Engineer: The target is a bacterial B3/B4 tRNA-binding domain-containing protein.

Target sequence: MADKQPEQRGSDPLREEGLTPWEAAPEPGWVEPSLAEELPGLGVAQTTVSAGRGRSPAALKEQLRELSSRFGGAQAINLRQQPIPWAYRVFYRHIGLDPDENPTPAERVSLDRMRDGRFASRNRLDDSLTLAIAEVGVALTAFDADRVDGRLGLRLAGEDEAFEGRASPLLPGTIVIADESRPLEVLFGKTAEGRGVGRATKRTTLAAIRVKGVPDIALEESLWIAASAMLA

Starting binder: KLEAYVQFFYQFADGDPGDGLDEYIEYFRESVKYDKKDNDNEDYDDDDPESKANRSLYKSISEDDLDALEAELRAR

The two are predicted to dock like this:
């Protein structure tokens, strides 16, 4: 009997049954042409799941416990040398963020893991994002799907533009994740009030941020893991 | 106090750091520095007492504590 390929992630029941966790397959968002030229490889992909924040179910907490057993100090120390986490560090420096002062998403997950002594359960959303970010390294964020207008994209904040309902403008040169109507979040920064996933959210838009060096298959896998965890 | 930090460090390093002691110490110092800067207001539904105790111990570590901890770890 010939050896099979390395096993697929064989504990993914949705894939084994030909099911998907999302309302529709992930779609690419837009990138303002000037940003695409300046930051090649920058992109965003989105999907929507029919789930909100809430308390994490036991199955999701078990996944966190399993992850904790195989993600310890050695993984944390070597994290920033891995290709995908490293790509975000490179991107940070290109946009003027010091990654030694502002952890990338994967590094933030790693630091929290080490501080807590395990992957501590917070809520359904954060736990799902933790799983996906720790497994793949791709940056993820989330929004209340009922508060997103159309496709997500990446652009510079407009002159004197502020988050909706705020008077203080965003700093010049700020890159935002936006929908077709407004800025939703500073890239790798603060989410606009009311646009994130709150206690009343019924449907969640998950967004993966691609930077140069991150393959599209990693975005898809990251969104799959996060969406599947949201439905656990 | 110092022994508590040593035990927390060993938990952080998942036991024996081996040849990586310098790297583990550097990462530990970085993580403490990051935690002191963190203004994360994430809503927590988690009621895990062990994680809460770890976070409390972690926030108590001063720069002098870090220096003493490093000296102690290197002496062992």

Analyst: Every effect described here rests on how an interface rates in a predicted structure, so structures and outcomes alike are computed, not measured.

Engineer: Is the binder mutation R55Y likely to harm binding?

Analyst: Yes, likely harmful. In the binder's third helix, R55 lies against target R115 and D116, forming a salt bridge with the latter. Tyrosine keeps only the R115 contact, so losing the charge pair may explain the drop.

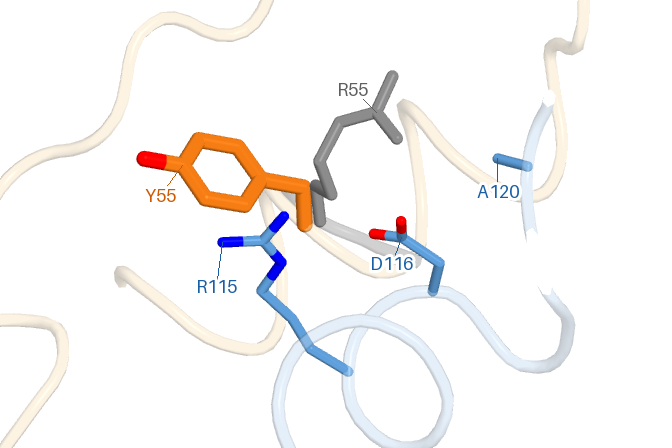
R55Y, with the old side chain gray, the new one orange, and target R115, D116 and A120 blue. In every panel, a dashed line is a polar contact in that particular model; the text counts only contacts that most of the models share.

Engineer: Is D47P with R55K predicted to bind more weakly than the starting design, or more strongly?

Analyst: More weakly, most likely. Binder loop position 47 has no stable target contact either way. Lysine at 55 retains the charge but only grazes target D116. Arginine's reach may matter, though the proline could also contribute.

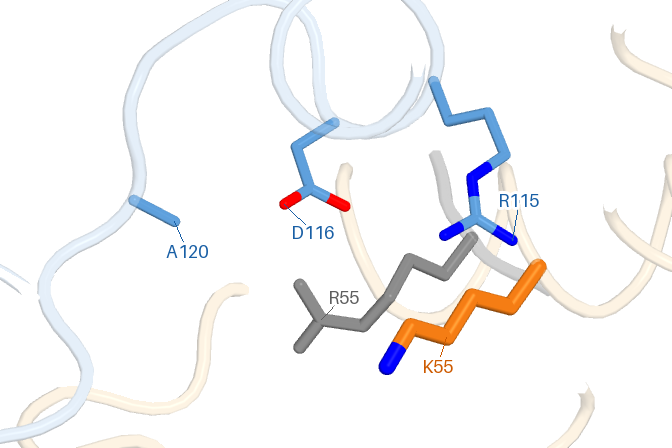
R55K beside target R115, D116 and A120.

Engineer: Is the Y34R variant expected to be a poorer binder?

Analyst: No, it is predicted to be equivalent. In the binder's second helix, Y34 rests on target P103, R108 and L111. Arginine instead pairs with target E107 and hydrogen-bonds to the backbone of P99 and D100, while approaching the positive R80 and R89. The gains and costs plausibly cancel, and tyrosine stays.

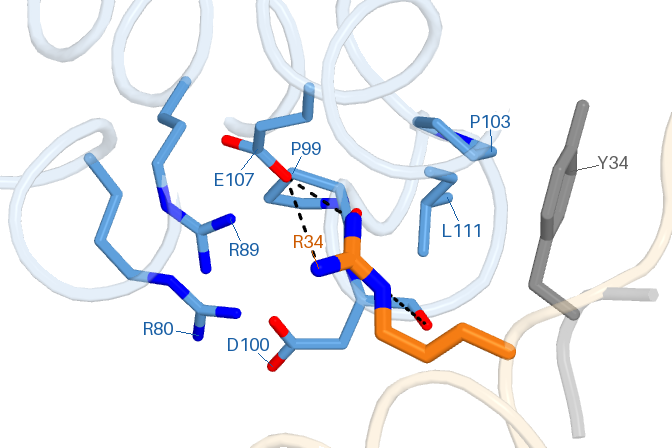
Y34R among target R80, R89, P99, D100, P103, E107 and L111.

Engineer: Is Q11R likely to hurt binding?

Analyst: No, likely neutral. This first-helix glutamine only brushes target G117, and arginine finds no lasting partner, so little seems at stake.

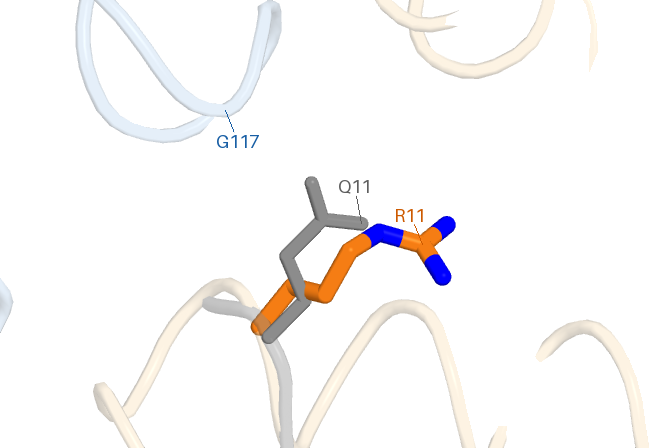
Q11R near target G117.

Engineer: Would D38T with D43Y weaken predicted binding or strengthen it?

Analyst: Strengthen it, most likely. Both lie in the loop after the binder's second helix. Threonine gives up a salt bridge to target R108. Tyrosine trades a bridge to target R53 for packing against R53 and R199, plus a hydrogen bond to R199. Aromatic rings suit arginine's flat end, but this round cannot separate the mutations. Both enter the template, the best design so far.

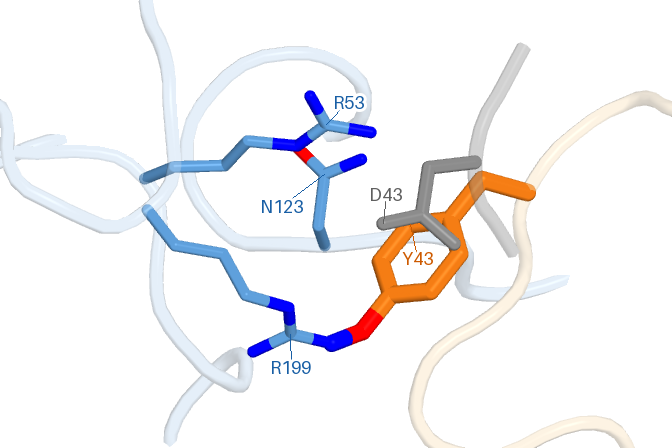
D43Y with target R53, N123 and R199.

Engineer: Is the Y58L variant modelled as a poorer binder than that template?

Analyst: Yes, it is predicted to be poorer. Either side chain reaches target R115 from the third helix, so that contact does not explain it. The cost may be indirect: binder Y34 loses its hydrogen bond to target R108, and binder N54 its packing against target D116.

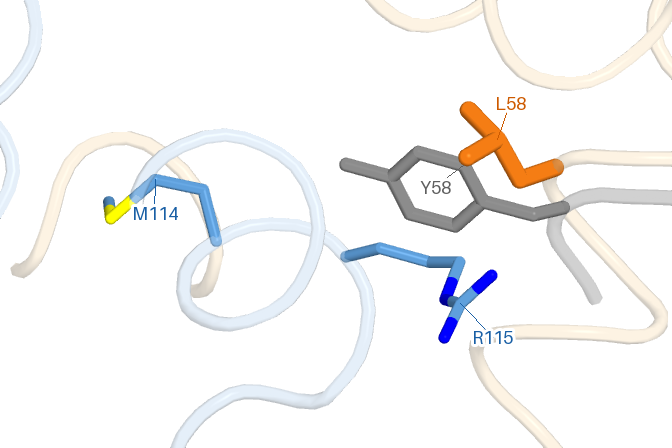
Y58L beside target M114 and R115.

Engineer: Is S31L likely to be harmful?

Analyst: No, likely beneficial. The second-helix serine hardly reaches target L111, M114 and R115, whereas leucine nestles against all three. It probably fills space beside two hydrophobic side chains and arginine's carbon stem. S31L joins the template.

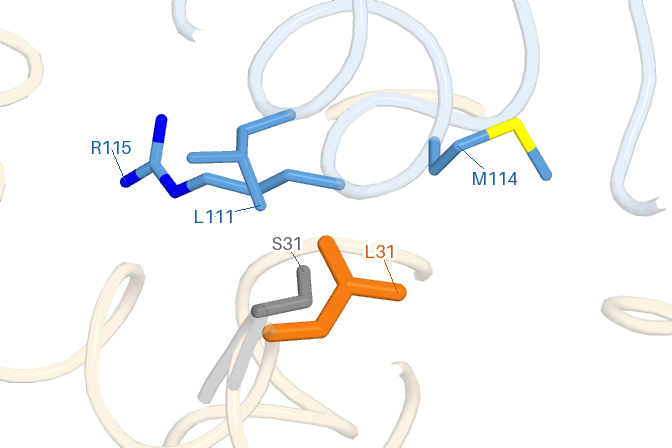
S31L with target L111, M114 and R115.

Engineer: Is T38W with S51N expected to bind more weakly or more strongly?

Analyst: Far more weakly, most likely. In the binder's loop, threonine leans on target R115, while tryptophan meets P103 instead. In the third helix, serine hydrogen-bonds to the backbone of target D116, while asparagine bonds to R118. Loosening the hold on target R115 and D116 may be the cause, though neither mutation is isolated.

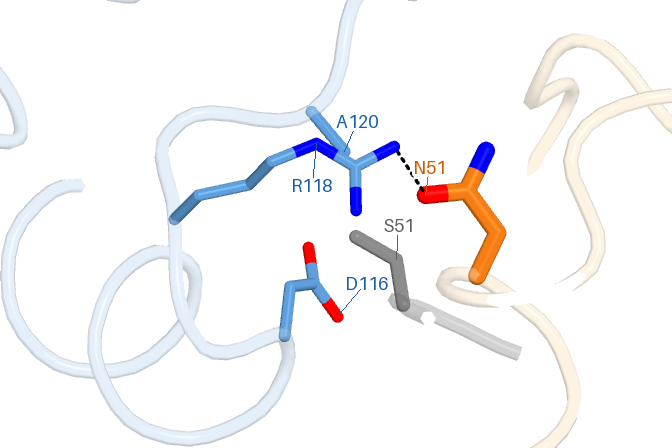
S51N near target D116, R118 and A120.

Engineer: Is Y43E expected to make a poorer binder than the template?

Analyst: Yes, by prediction. The loop tyrosine now rests against target R122, and glutamate swaps that for a salt bridge to R199. Binder D40 also loses its bridge to target R115. Another acid may be unwelcome in this already acidic loop.

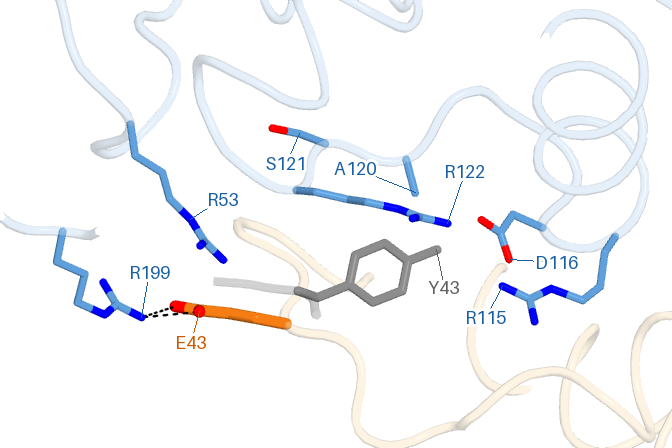
Y43E with target residues including R115, R122 and R199.

Engineer: Is Y27S likely to harm binding?

Analyst: Yes, likely very harmful. From the second helix, tyrosine covers target A76, I77, L111 and M114 and hydrogen-bonds to S110. Serine just skims I77, presumably leaving this hydrophobic patch poorly covered.

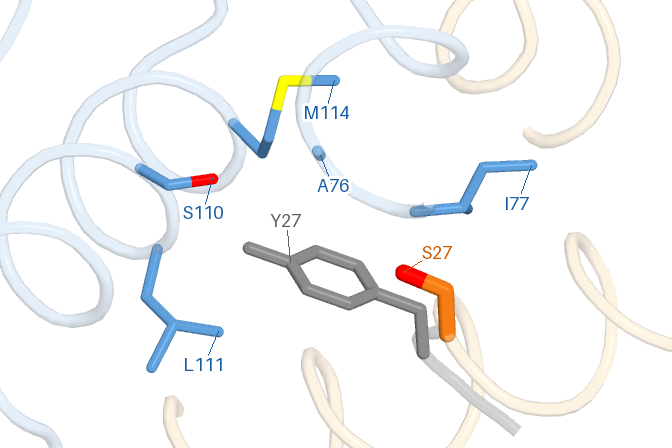
Y27S with target A76, I77, S110, L111 and M114.

Engineer: Is E23F with Y34M predicted to be weaker than the template, or stronger?

Analyst: Much weaker, most likely. Both sit in the second helix. Phenylalanine meets target I77 more fully than glutamate does. Methionine touches target D100 and P103, giving up tyrosine's contacts with L111, D112 and R115. The binder shifts, and its Y27 leaves target L111 and M114. That disruption probably outweighs the added packing, though either mutation could drive it.

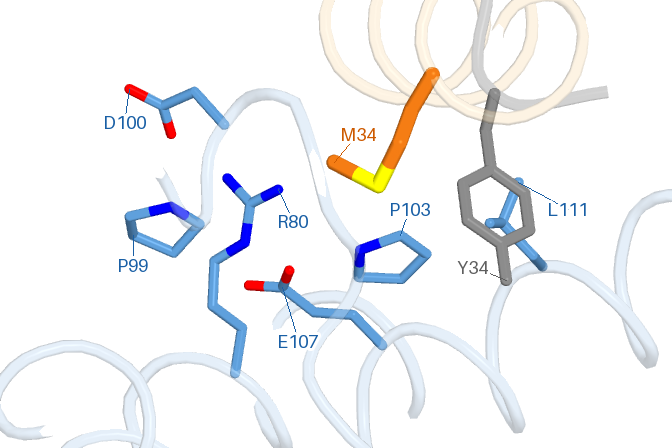
Y34M near target D100, P103 and L111, with the old binder overlaid on the new pose.

Engineer: Is the D35A variant expected to be a poorer binder?

Analyst: No, it is predicted to be better. This second-helix position loses its salt bridge to target R115 but still sits against it. Binder T38 and Y44 gain hydrogen bonds to that arginine, and binder E42 replaces D40 as a salt-bridge partner. Alanine may let the arginine settle more favorably against the loop. D35A is carried forward.

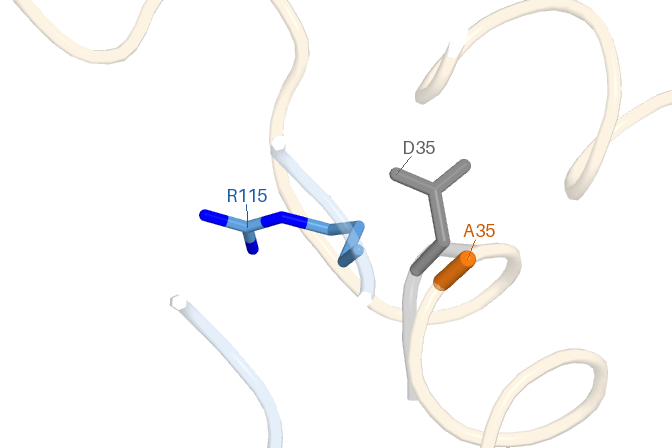
D35A beside target R115.

Engineer: On this template, is Y58L likely to be harmful?

Analyst: No, likely neutral. Leucine again preserves the contact with target R115, while binder N54 moves a hydrogen bond from the backbone of target M114 to that of D116. With S31L and D35A present, the earlier penalty disappears, suggesting that it depends on the surroundings. The template keeps tyrosine.

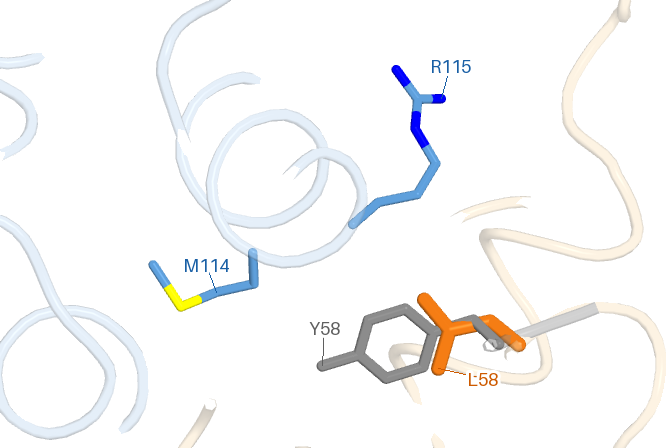
Y58L with target M114 and R115.

Engineer: Is Y43I predicted to bind more weakly or more strongly?

Analyst: Probably neither; roughly equal. In this template the loop tyrosine only grazes target R122, as does isoleucine. The ring appears dispensable here, and given the glutamate result, avoiding an acid may matter more. The template is unchanged.

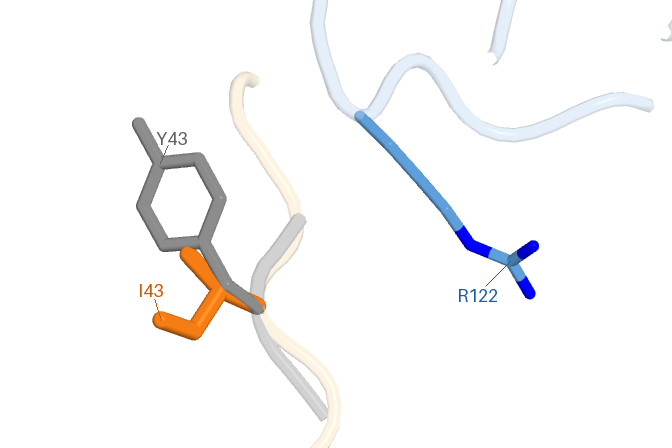
Y43I near target R122.

Engineer: Is the S51A variant predicted to be a poorer binder?

Analyst: No, it is modelled as equivalent. Alanine stays against target D116 but loses serine's hydrogen bonds to that residue's backbone and to R118. Those bonds may add little, or new contacts may compensate, such as a salt bridge from binder D46 to target R55. Serine stays.

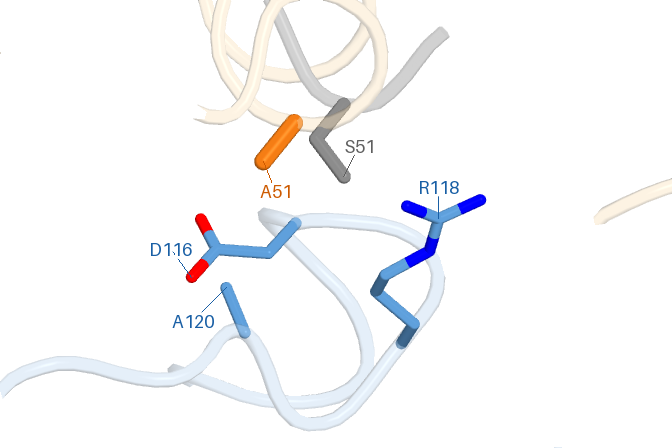
S51A beside target D116, R118 and A120.

Engineer: Is Y34K with R55K likely to harm binding?

Analyst: Yes, likely very harmful. Lysine at binder position 34 keeps only target L111, losing P103, R115 and the hydrogen bond to D112. At binder position 55, lysine loses the salt bridge to target D116 and puts its charge near the positive R115. Both changes plausibly contribute, in unknown shares.

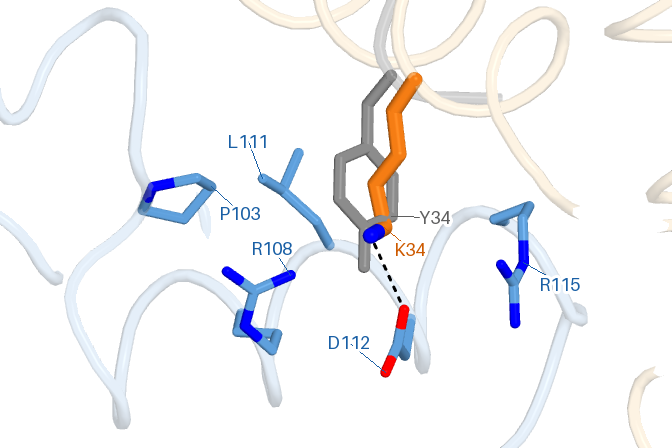
Y34K among target P103, R108, L111, D112 and R115.

Engineer: Which design ranks best overall?

Analyst: The template carrying S31L, D35A, D38T and D43Y. It is predicted to bind far better than the start, with a confidently modelled interface.

Its sequence: KLEAYVQFFYQFADGDPGDGLDEYIEYFRELVKYAKKTNDNEYYDDDDPESKANRSLYKSISEDDLDALEAELRAR

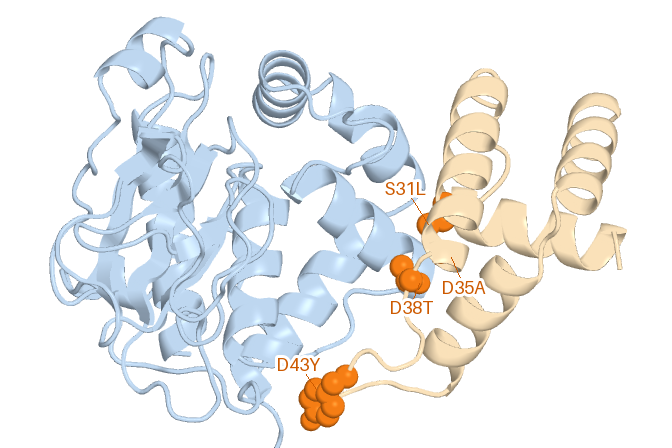
The whole final complex, with the target pale blue, the binder pale orange, and side chains that differ from the start as orange spheres.

Engineer: What does this target want from a binder?

Analyst: The predictions favor a second helix that covers target L111 and M114, using tyrosine at binder position 27 and leucine at 31. Binder Y34 extends that packing and hydrogen-bonds to target D112, although arginine does equally well there in the starting design.

Around target R115 and D116, they favor a small alanine at binder position 35 and arginine at 55, with binder T38, E42 and Y44 supplying polar contacts. Binder position 43 accepts tyrosine or isoleucine, 11 tolerates arginine, 51 tolerates alanine, and 58 takes leucine only in the later template.

The predictions disfavor shrinking binder Y27 to serine, replacing binder R55, or placing glutamate at 43. They also strongly disfavor the pairs T38W with S51N, E23F with Y34M, and Y34K with R55K. Although this target surface is rich in arginine, offering it another acid is not reliably favored over a well-fitted uncharged side chain.